Biochemist: The starting design is a 65-residue minibinder against a bacterial CheW-like domain-containing protein.

Target: MTNLDQIKELAARLEKALHLSSPAIGIEFSSVIESRLEPYPASMPEESLDGRTGKVSAGCVFWMRATTSSFTTDPSDHRNCSVGSLTHGIVNFDEVASNGDISELLSSGWVTAEMVPLIPVISEKPASINYGPLHEALFLPDVVLIRINGRQLMVLNDAVADLQIEGKPQCHIIAMAKEYGKVAASVGCALSRSRTGMSANEMTCAIPIERLERVVEELESTSKVDSGVAKYAAQDARRFL

Starting binder: SPLGDLTTEKGMSDFLDAIKEAMAFARTLKDLTQAEKDAALEQFLADHDSPLLRHIARMLFDYFK

Predicted structure:
């Protein structure tokens, strides 16, 4: 059973086991408007690639803020990314089809027709999407999201036998975790990096909350093995000097 | 194309309808064993004769295993 006190413990253990450079965050898709969390503040206009301004943004922008504070968003806070809105269940396929957004994605070459069915979606439209540092544990998340580098991905790949490694659009790994129970990492999305300032070496991994405890246990076991390999590799390197 | 003509309204609508149905099927697999997943796919394909739906369901099954 996972409760808020256990989430705080698991957050600390997760961050230690992977040596995370930023806090793990929790993401919750809720059917109710959340009054216990501070609303995402009135957004400053952001200039988009086409000069549009708006309240904000894509869920990937919220991931950065979520490392330092807990907050609630509503569907209108997510307007600047059609793919993010689709995979987070804010708009459905019928709405995206009626607006021509899927045809535009296909004609631009950003996605192929074969990729569209593979974009998982949150099955119930949320009234709110809540974010915050996992260690604050102010709500029970559906999904844990971590920012990782290549070495941390290698440790995850060793620890999680069924780890799914993804490309773009990145934000979809959250729906993979919530709706399909997958632990999934994404090598990234060029639009996300531009919006967030994530470095070229940063990637993300989503962990469904129901798998968090077991994943942490496996990471701790793998971290012990990784430490032993580092010692062996240091000794082995001396043989070639 | 096994996905149909996505330049037409009908082709796009059929494509999206098939995706919605295949995704609903794929979500039912979440907590099943691999043997149960394989059997569920066999039953789903037996129950549906739409080439488009069968193709997309196979794609999702292979992708989400």

How does it sit?

Structural biologist: The structures and binding effects here are all computed, not measured. The binder's first helix lays F15, L16, I19 and M23 across a hydrophobic patch around target F93, V116 and P117, while K20 and K30 form salt bridges with target D94 and E210. The third helix brings L60, Y63 and F64 against a surface running from target P117 and L118 to Y180. This design is our first baseline.

Biochemist: In the first round, do K30→R and M59→L give the target a stronger partner?

Structural biologist: No, a weaker one is predicted. Binder K30 lies against target Y180 while pairing with E210, and M59, in the third helix, rests on target E114. Both swaps are conservative, but the variant can't be placed reliably, and I can't separate their effects.

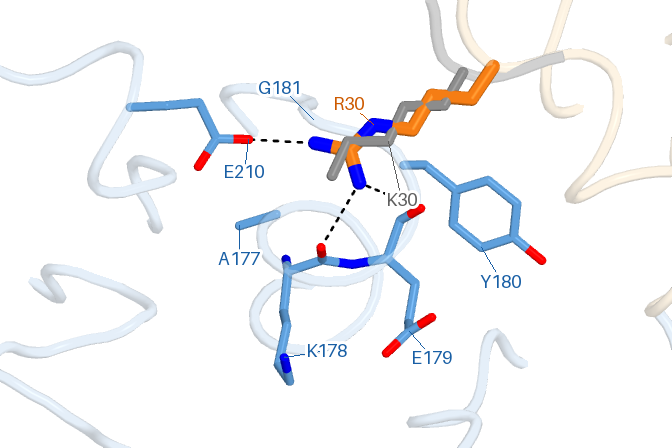
Binder K30→R near target Y180 and E210, with the old side chain gray, the new one orange and target residues blue. Throughout, dashed lines are the polar contacts of just the one model drawn; only those that persist from model to model count as bonds in the text.

Biochemist: What is the predicted effect of L6→F on binding?

Structural biologist: Decline, and a large one. L6, in the binder's opening loop, only grazes target L106 and A113. A rigid ring may not fit there, though there is no dependable pose to show it.

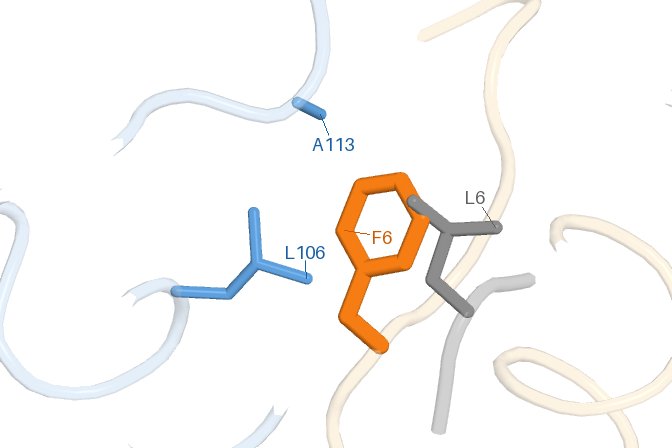
Binder L6→F beside target L106 and A113.

Biochemist: After K20→R and M59→D, does the binder attach better?

Structural biologist: No, it is expected to attach far less well, and its placement is uncertain. Arginine could in principle keep the salt bridge to target D94. Aspartate puts a negative charge where methionine met target E114, so repulsion is plausible, but either swap could be responsible.

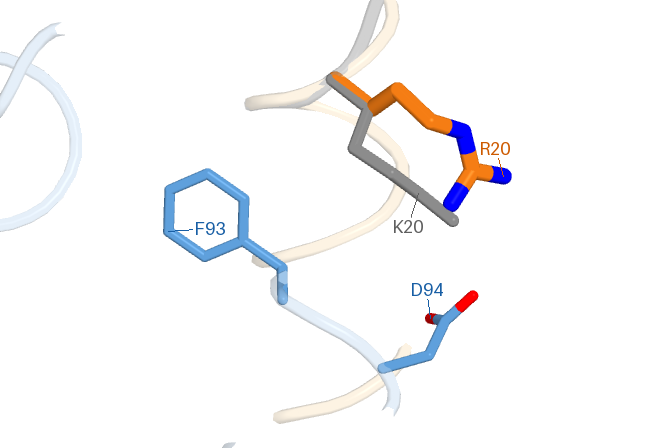
Binder K20→R near target F93 and D94, with the variant laid onto the baseline pose.

Biochemist: Could A26→I give a tighter hold?

Structural biologist: No, the predicted hold is looser. A26, in the binder's first helix, just brushes target Y180. Isoleucine adds branched bulk and favors a helix less than alanine does, but with no trustworthy pose, the contacts don't explain the loss.

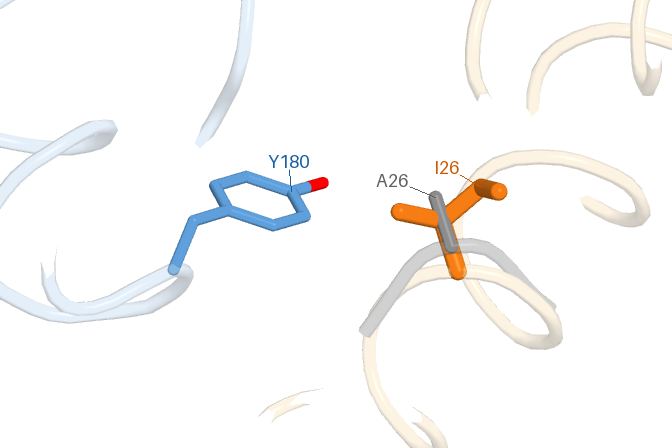
Binder A26→I next to target Y180.

Biochemist: Does F64→N enhance binding?

Structural biologist: No, it sharply reduces predicted binding. F64, at the end of the binder's third helix, nestles against target P120, M176 and Y180. The variant has no clear placement; a small polar amide probably can't replace a ring on that largely nonpolar surface.

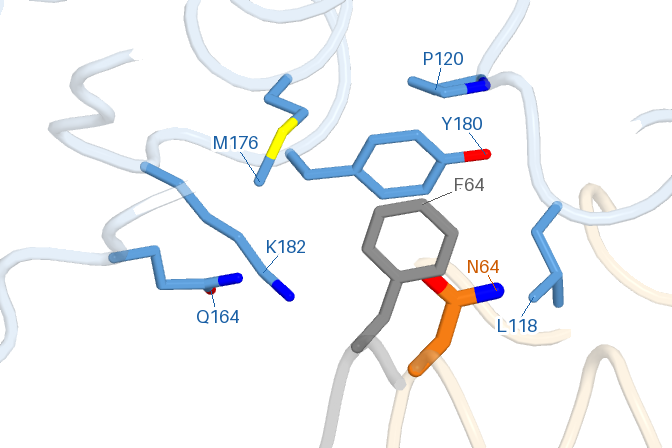
Binder F64→N among target P120, M176 and Y180.

Biochemist: Were the binder to carry F64→Y, how would it fare?

Structural biologist: Likely far better than the baseline. Tyrosine keeps a ring against target M176 and Y180 and adds a hydrogen bond to the backbone of target L118. It also lies against target K182, bonding to it through its own backbone. Elsewhere, binder R27 gains a salt bridge with target E179, while binder L60 loses touch with target P117. I infer that this site suits a ring with a polar tip. The Y64 design becomes the baseline.

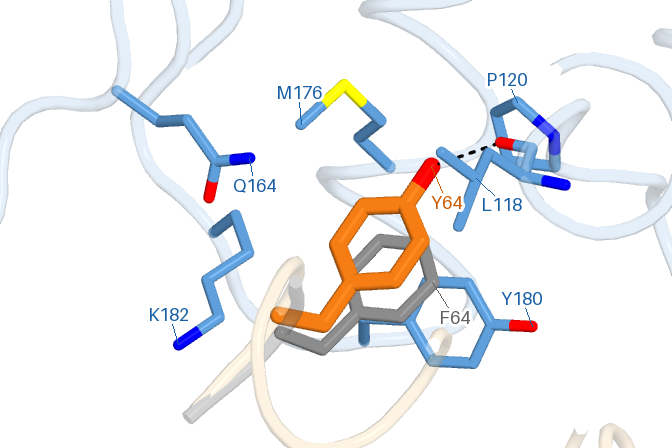
Binder F64→Y with target L118, M176, Y180 and K182.

Biochemist: Does F15→T make a stronger partner than this new baseline?

Structural biologist: No, a much weaker one in the prediction. Binder F15 covers target V116 and P117, whereas threonine hardly reaches target A113. The binder shifts: its M12 slides from target I102 to S103, L106 and S107, and its K20 loses the bridge to target D94. The large ring seems to keep the first helix in register.

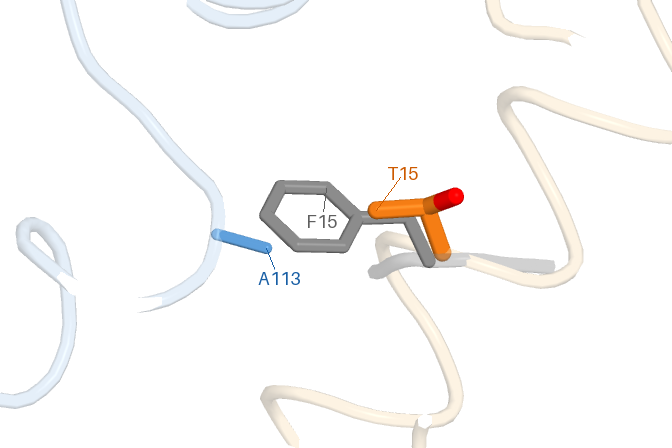
Binder F15→T near target A113, with the old binder laid onto the new pose.

Biochemist: What is the prediction for K37→Y with Y63→I?

Structural biologist: Decline, a steep one. K37, in the binder's second helix, sits near target K182, so removing its positive charge might seem helpful. But binder Y63 leans on target L118 and hydrogen-bonds to E166, a bond isoleucine's side chain cannot make. That may be the cost, although the swaps come together and the new pose is unresolved.

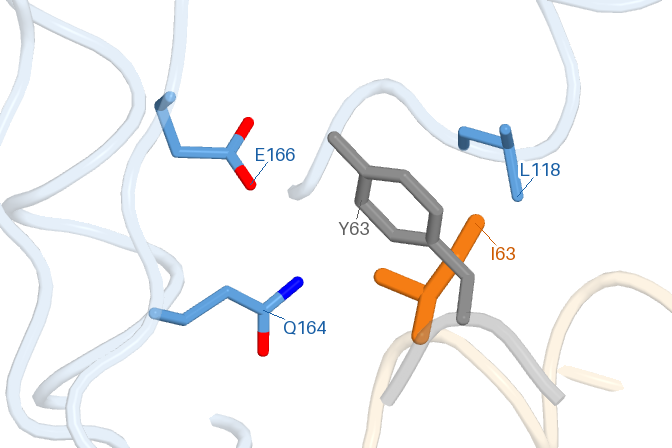
Binder Y63→I near target L118, Q164 and E166, with the variant laid onto the baseline pose.

Biochemist: With L6→F and L60→F, does it attach better than before?

Structural biologist: No, far less well, as modelled. Binder L60 rests on target L118, and a phenyl ring might crowd that contact. But no reliable pose emerges, and the loop swap L6→F does badly alone in the earlier round, so this says little about F60 itself.

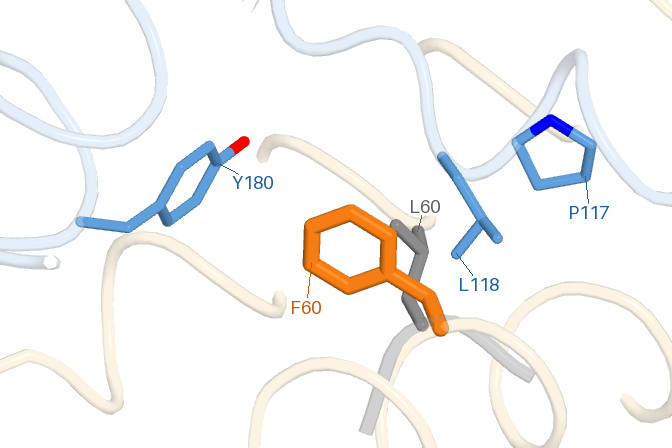
Binder L60→F near target P117, L118 and Y180.

Biochemist: Could I19→T and Y63→M tighten the hold?

Structural biologist: No, the computed hold is much looser. Binder I19 sits amid target F93, V116 and P117, where threonine would offer less nonpolar surface and a hydroxyl that is costly to bury. Methionine at 63 lacks tyrosine's hydroxyl for target E166. Both losses could matter, but the variant's geometry is too uncertain to tell.

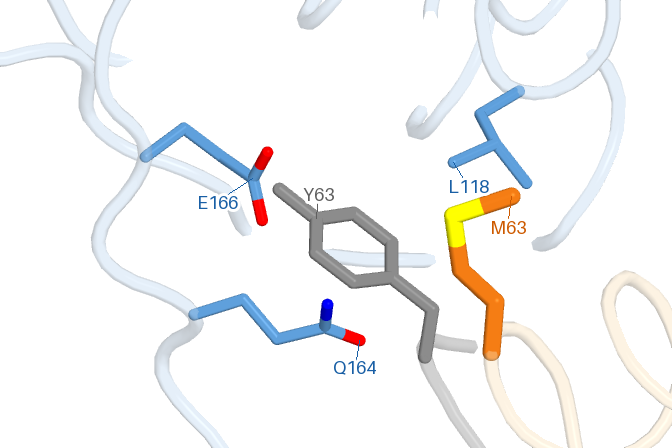
Binder Y63→M beside target L118, Q164 and E166.

Biochemist: Does A26→G enhance binding?

Structural biologist: No, predicted binding falls a long way, with no settled pose. In this baseline, the methyl group of binder A26 rests against target Y180. Glycine removes it and makes the backbone more flexible, which may weaken both the contact and the helix.

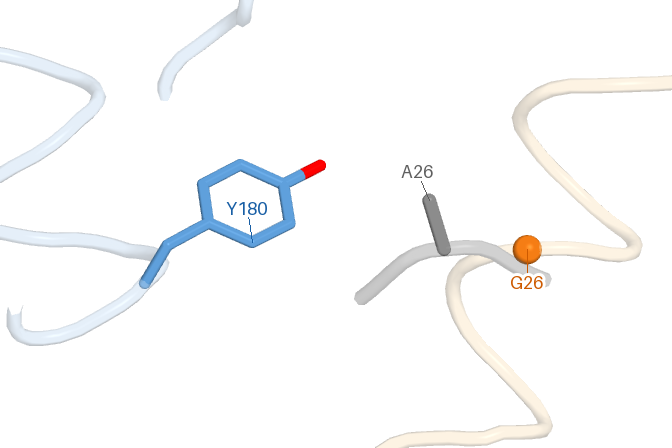
Binder A26→G next to target Y180.

Biochemist: How would the binder fare with L3→A?

Structural biologist: Likely far worse than the baseline. L3, in the binder's opening loop, lies over target A113 and E114. The variant can't be positioned with confidence, but alanine is presumably too short to cover that spot. Even a loop residue near the terminus can matter.

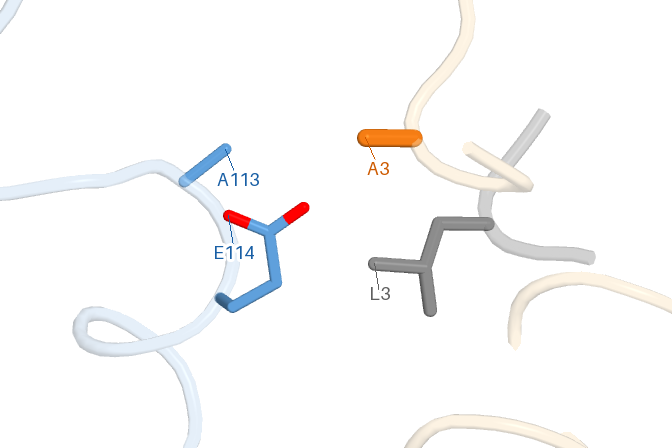
Binder L3→A near target A113 and E114.

Biochemist: Do K30→Y and Y64→L give the target a stronger partner?

Structural biologist: No, a far weaker one is expected. Binder Y30 touches target E179, Y180 and G181, but it trades lysine's salt bridge with E210 for a hydrogen bond and loses the bond to the backbone of target K178. Binder L64 still meets target Y180 and K182, yet gives up M176 and the bond to the L118 backbone. Both positions lose polar interactions, which the remaining packing apparently doesn't repay.

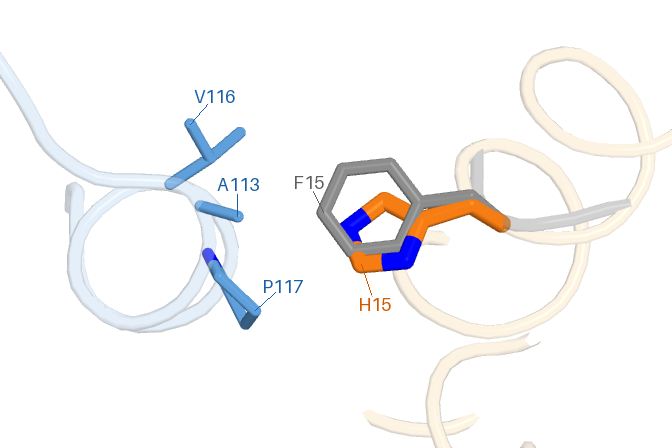
Binder F15→H near target A113, V116 and P117, with the variant laid onto the baseline pose.

Biochemist: Before K30→Y and Y64→L in the order of rounds comes F15→H. What is its predicted effect?

Structural biologist: Decline, again large. Histidine keeps a ring at binder position 15, but a smaller and more polar one, and it yields no dependable pose. Taken with the threonine result, this suggests that target V116 and P117 need a broad hydrophobic face, and that aromatic character alone isn't enough.

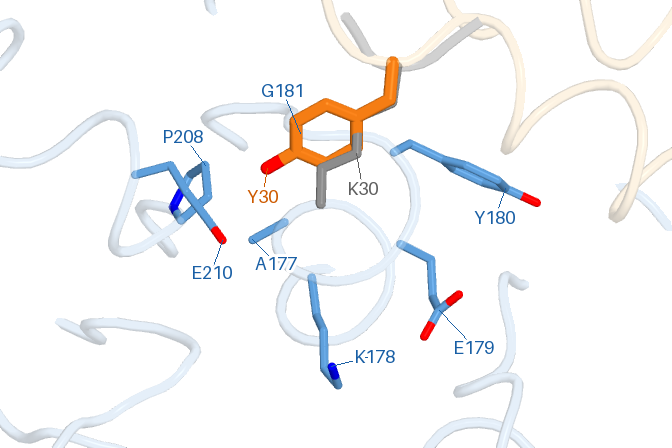
Binder K30→Y near target K178, E179, Y180, G181 and E210.

Biochemist: After A26→I and L60→V, does the binder attach better?

Structural biologist: No, it is predicted to attach about as before. Binder I26 meets target Y180 as alanine does, and valine moves position 60's contact from target L118 to P117. A26→I alone hurts the starting design, so either Y64 makes it tolerable or V60 offsets it; I can't distinguish those readings. Neither swap is kept from this round.

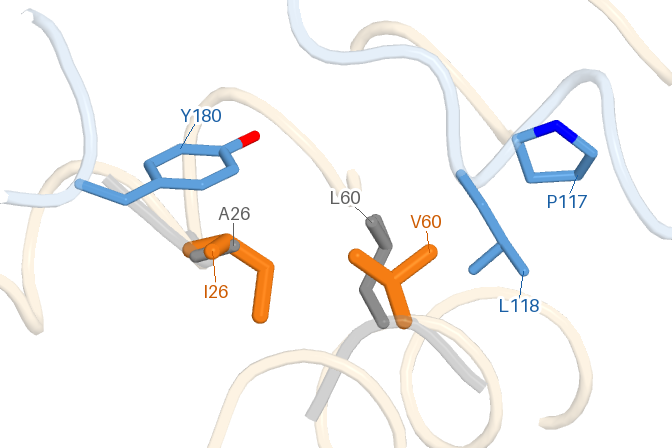
Binder L60→V and A26→I with target P117, L118 and Y180.

Biochemist: Could M23→L with Y64→L give a tighter hold?

Structural biologist: No, a much looser one in the model. In the binder's first helix, M23 spans target F93 and V121, while leucine reaches only F93. Binder L64 again lacks the contact with target M176 and the bond to the L118 backbone. Both variants carrying L64 fare badly, which casts suspicion on it, though neither isolates it.

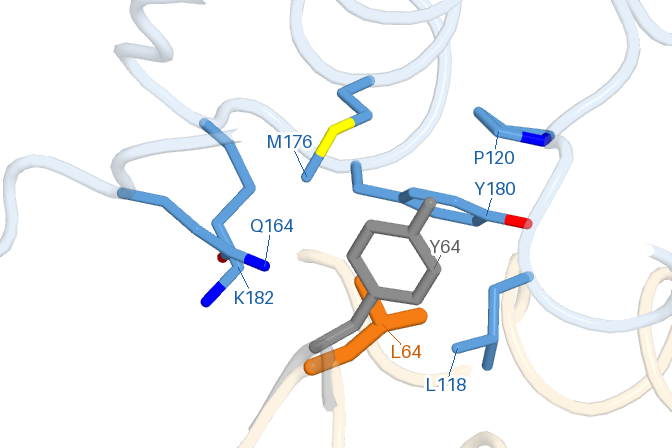
Binder Y64→L among target L118, M176, Y180 and K182.

Biochemist: Does M23→Q enhance binding?

Structural biologist: Yes, it enhances predicted binding. In place of methionine's contacts with target F93 and V121, glutamine hydrogen-bonds to the backbone of target P117 and I119. Binder R27 loses a bond to the backbone of target V121 but settles against E179. Position 23 appears to lie where the hydrophobic patch gives way to exposed backbone, which an amide can satisfy. Q23 joins Y64 in the baseline.

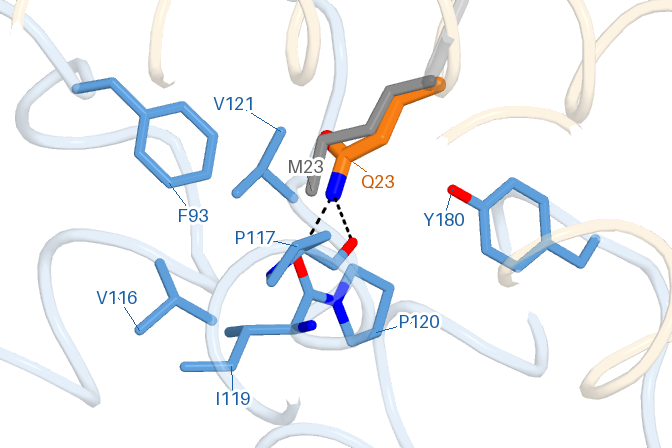
Binder M23→Q with target F93, P117, I119 and V121.

Biochemist: Were it to carry L3→F and L60→V, how would it fare?

Structural biologist: Likely better than the baseline. Binder F3 covers the same target A113 and E114 with a broader side chain, and V60 again exchanges target L118 for P117. The first helix also gains contacts: binder M12 with target S103, F15 with target A113, and L16 with target V96. Binder K30 loses target G181. The fit may be snugger overall, but neither swap can take the credit alone. Both are kept.

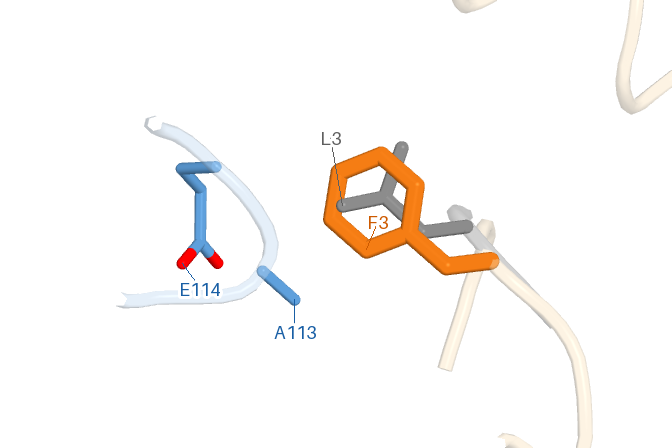
Binder L3→F beside target A113 and E114.

Biochemist: Which design ranks best overall?

Structural biologist: The one carrying L3→F, M23→Q, L60→V and F64→Y. It is predicted to bind far better than the start, and its interface is modelled with confidence.

Final binder: SPFGDLTTEKGMSDFLDAIKEAQAFARTLKDLTQAEKDAALEQFLADHDSPLLRHIARMVFDYYK

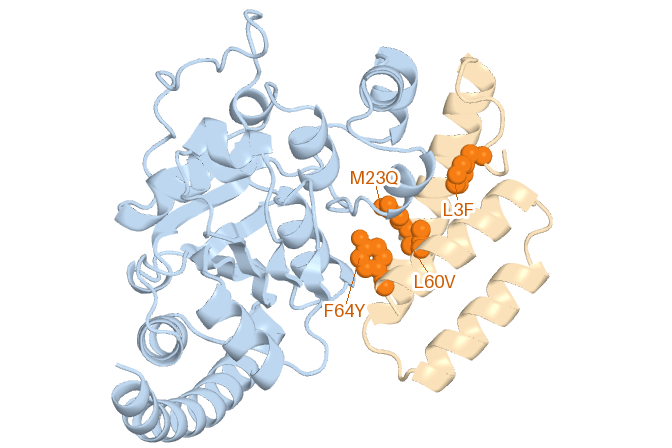
The whole final complex, with the target pale blue, the binder pale orange and side chains that differ from the start as orange spheres.

Biochemist: So what does this target want from a binder?

Structural biologist: The predictions favor a hydrophobic center bordered by well-placed hydrogen bonds. Binder F15, L16 and I19 cover the patch around target F93, V116 and P117, and a large nonpolar residue at position 3 covers target A113 and E114. Phenylalanine there does well in company with valine at 60. The clearest gains come from reaching the target's backbone, with glutamine at 23 and with tyrosine at 64, whose ring also stays against target M176 and Y180. The best design retains binder Y63 for target E166, and lysines at 20 and 30 for target D94 and E210, although those positions change only in paired swaps.

The predictions disfavor small or polar replacements at binder position 15, alanine at 3, phenylalanine at 6, glycine at 26 and loss of the ring at 64. More tentatively, they argue against an acid at 59 beside target E114, threonine at 19 and giving up the tyrosine at 63.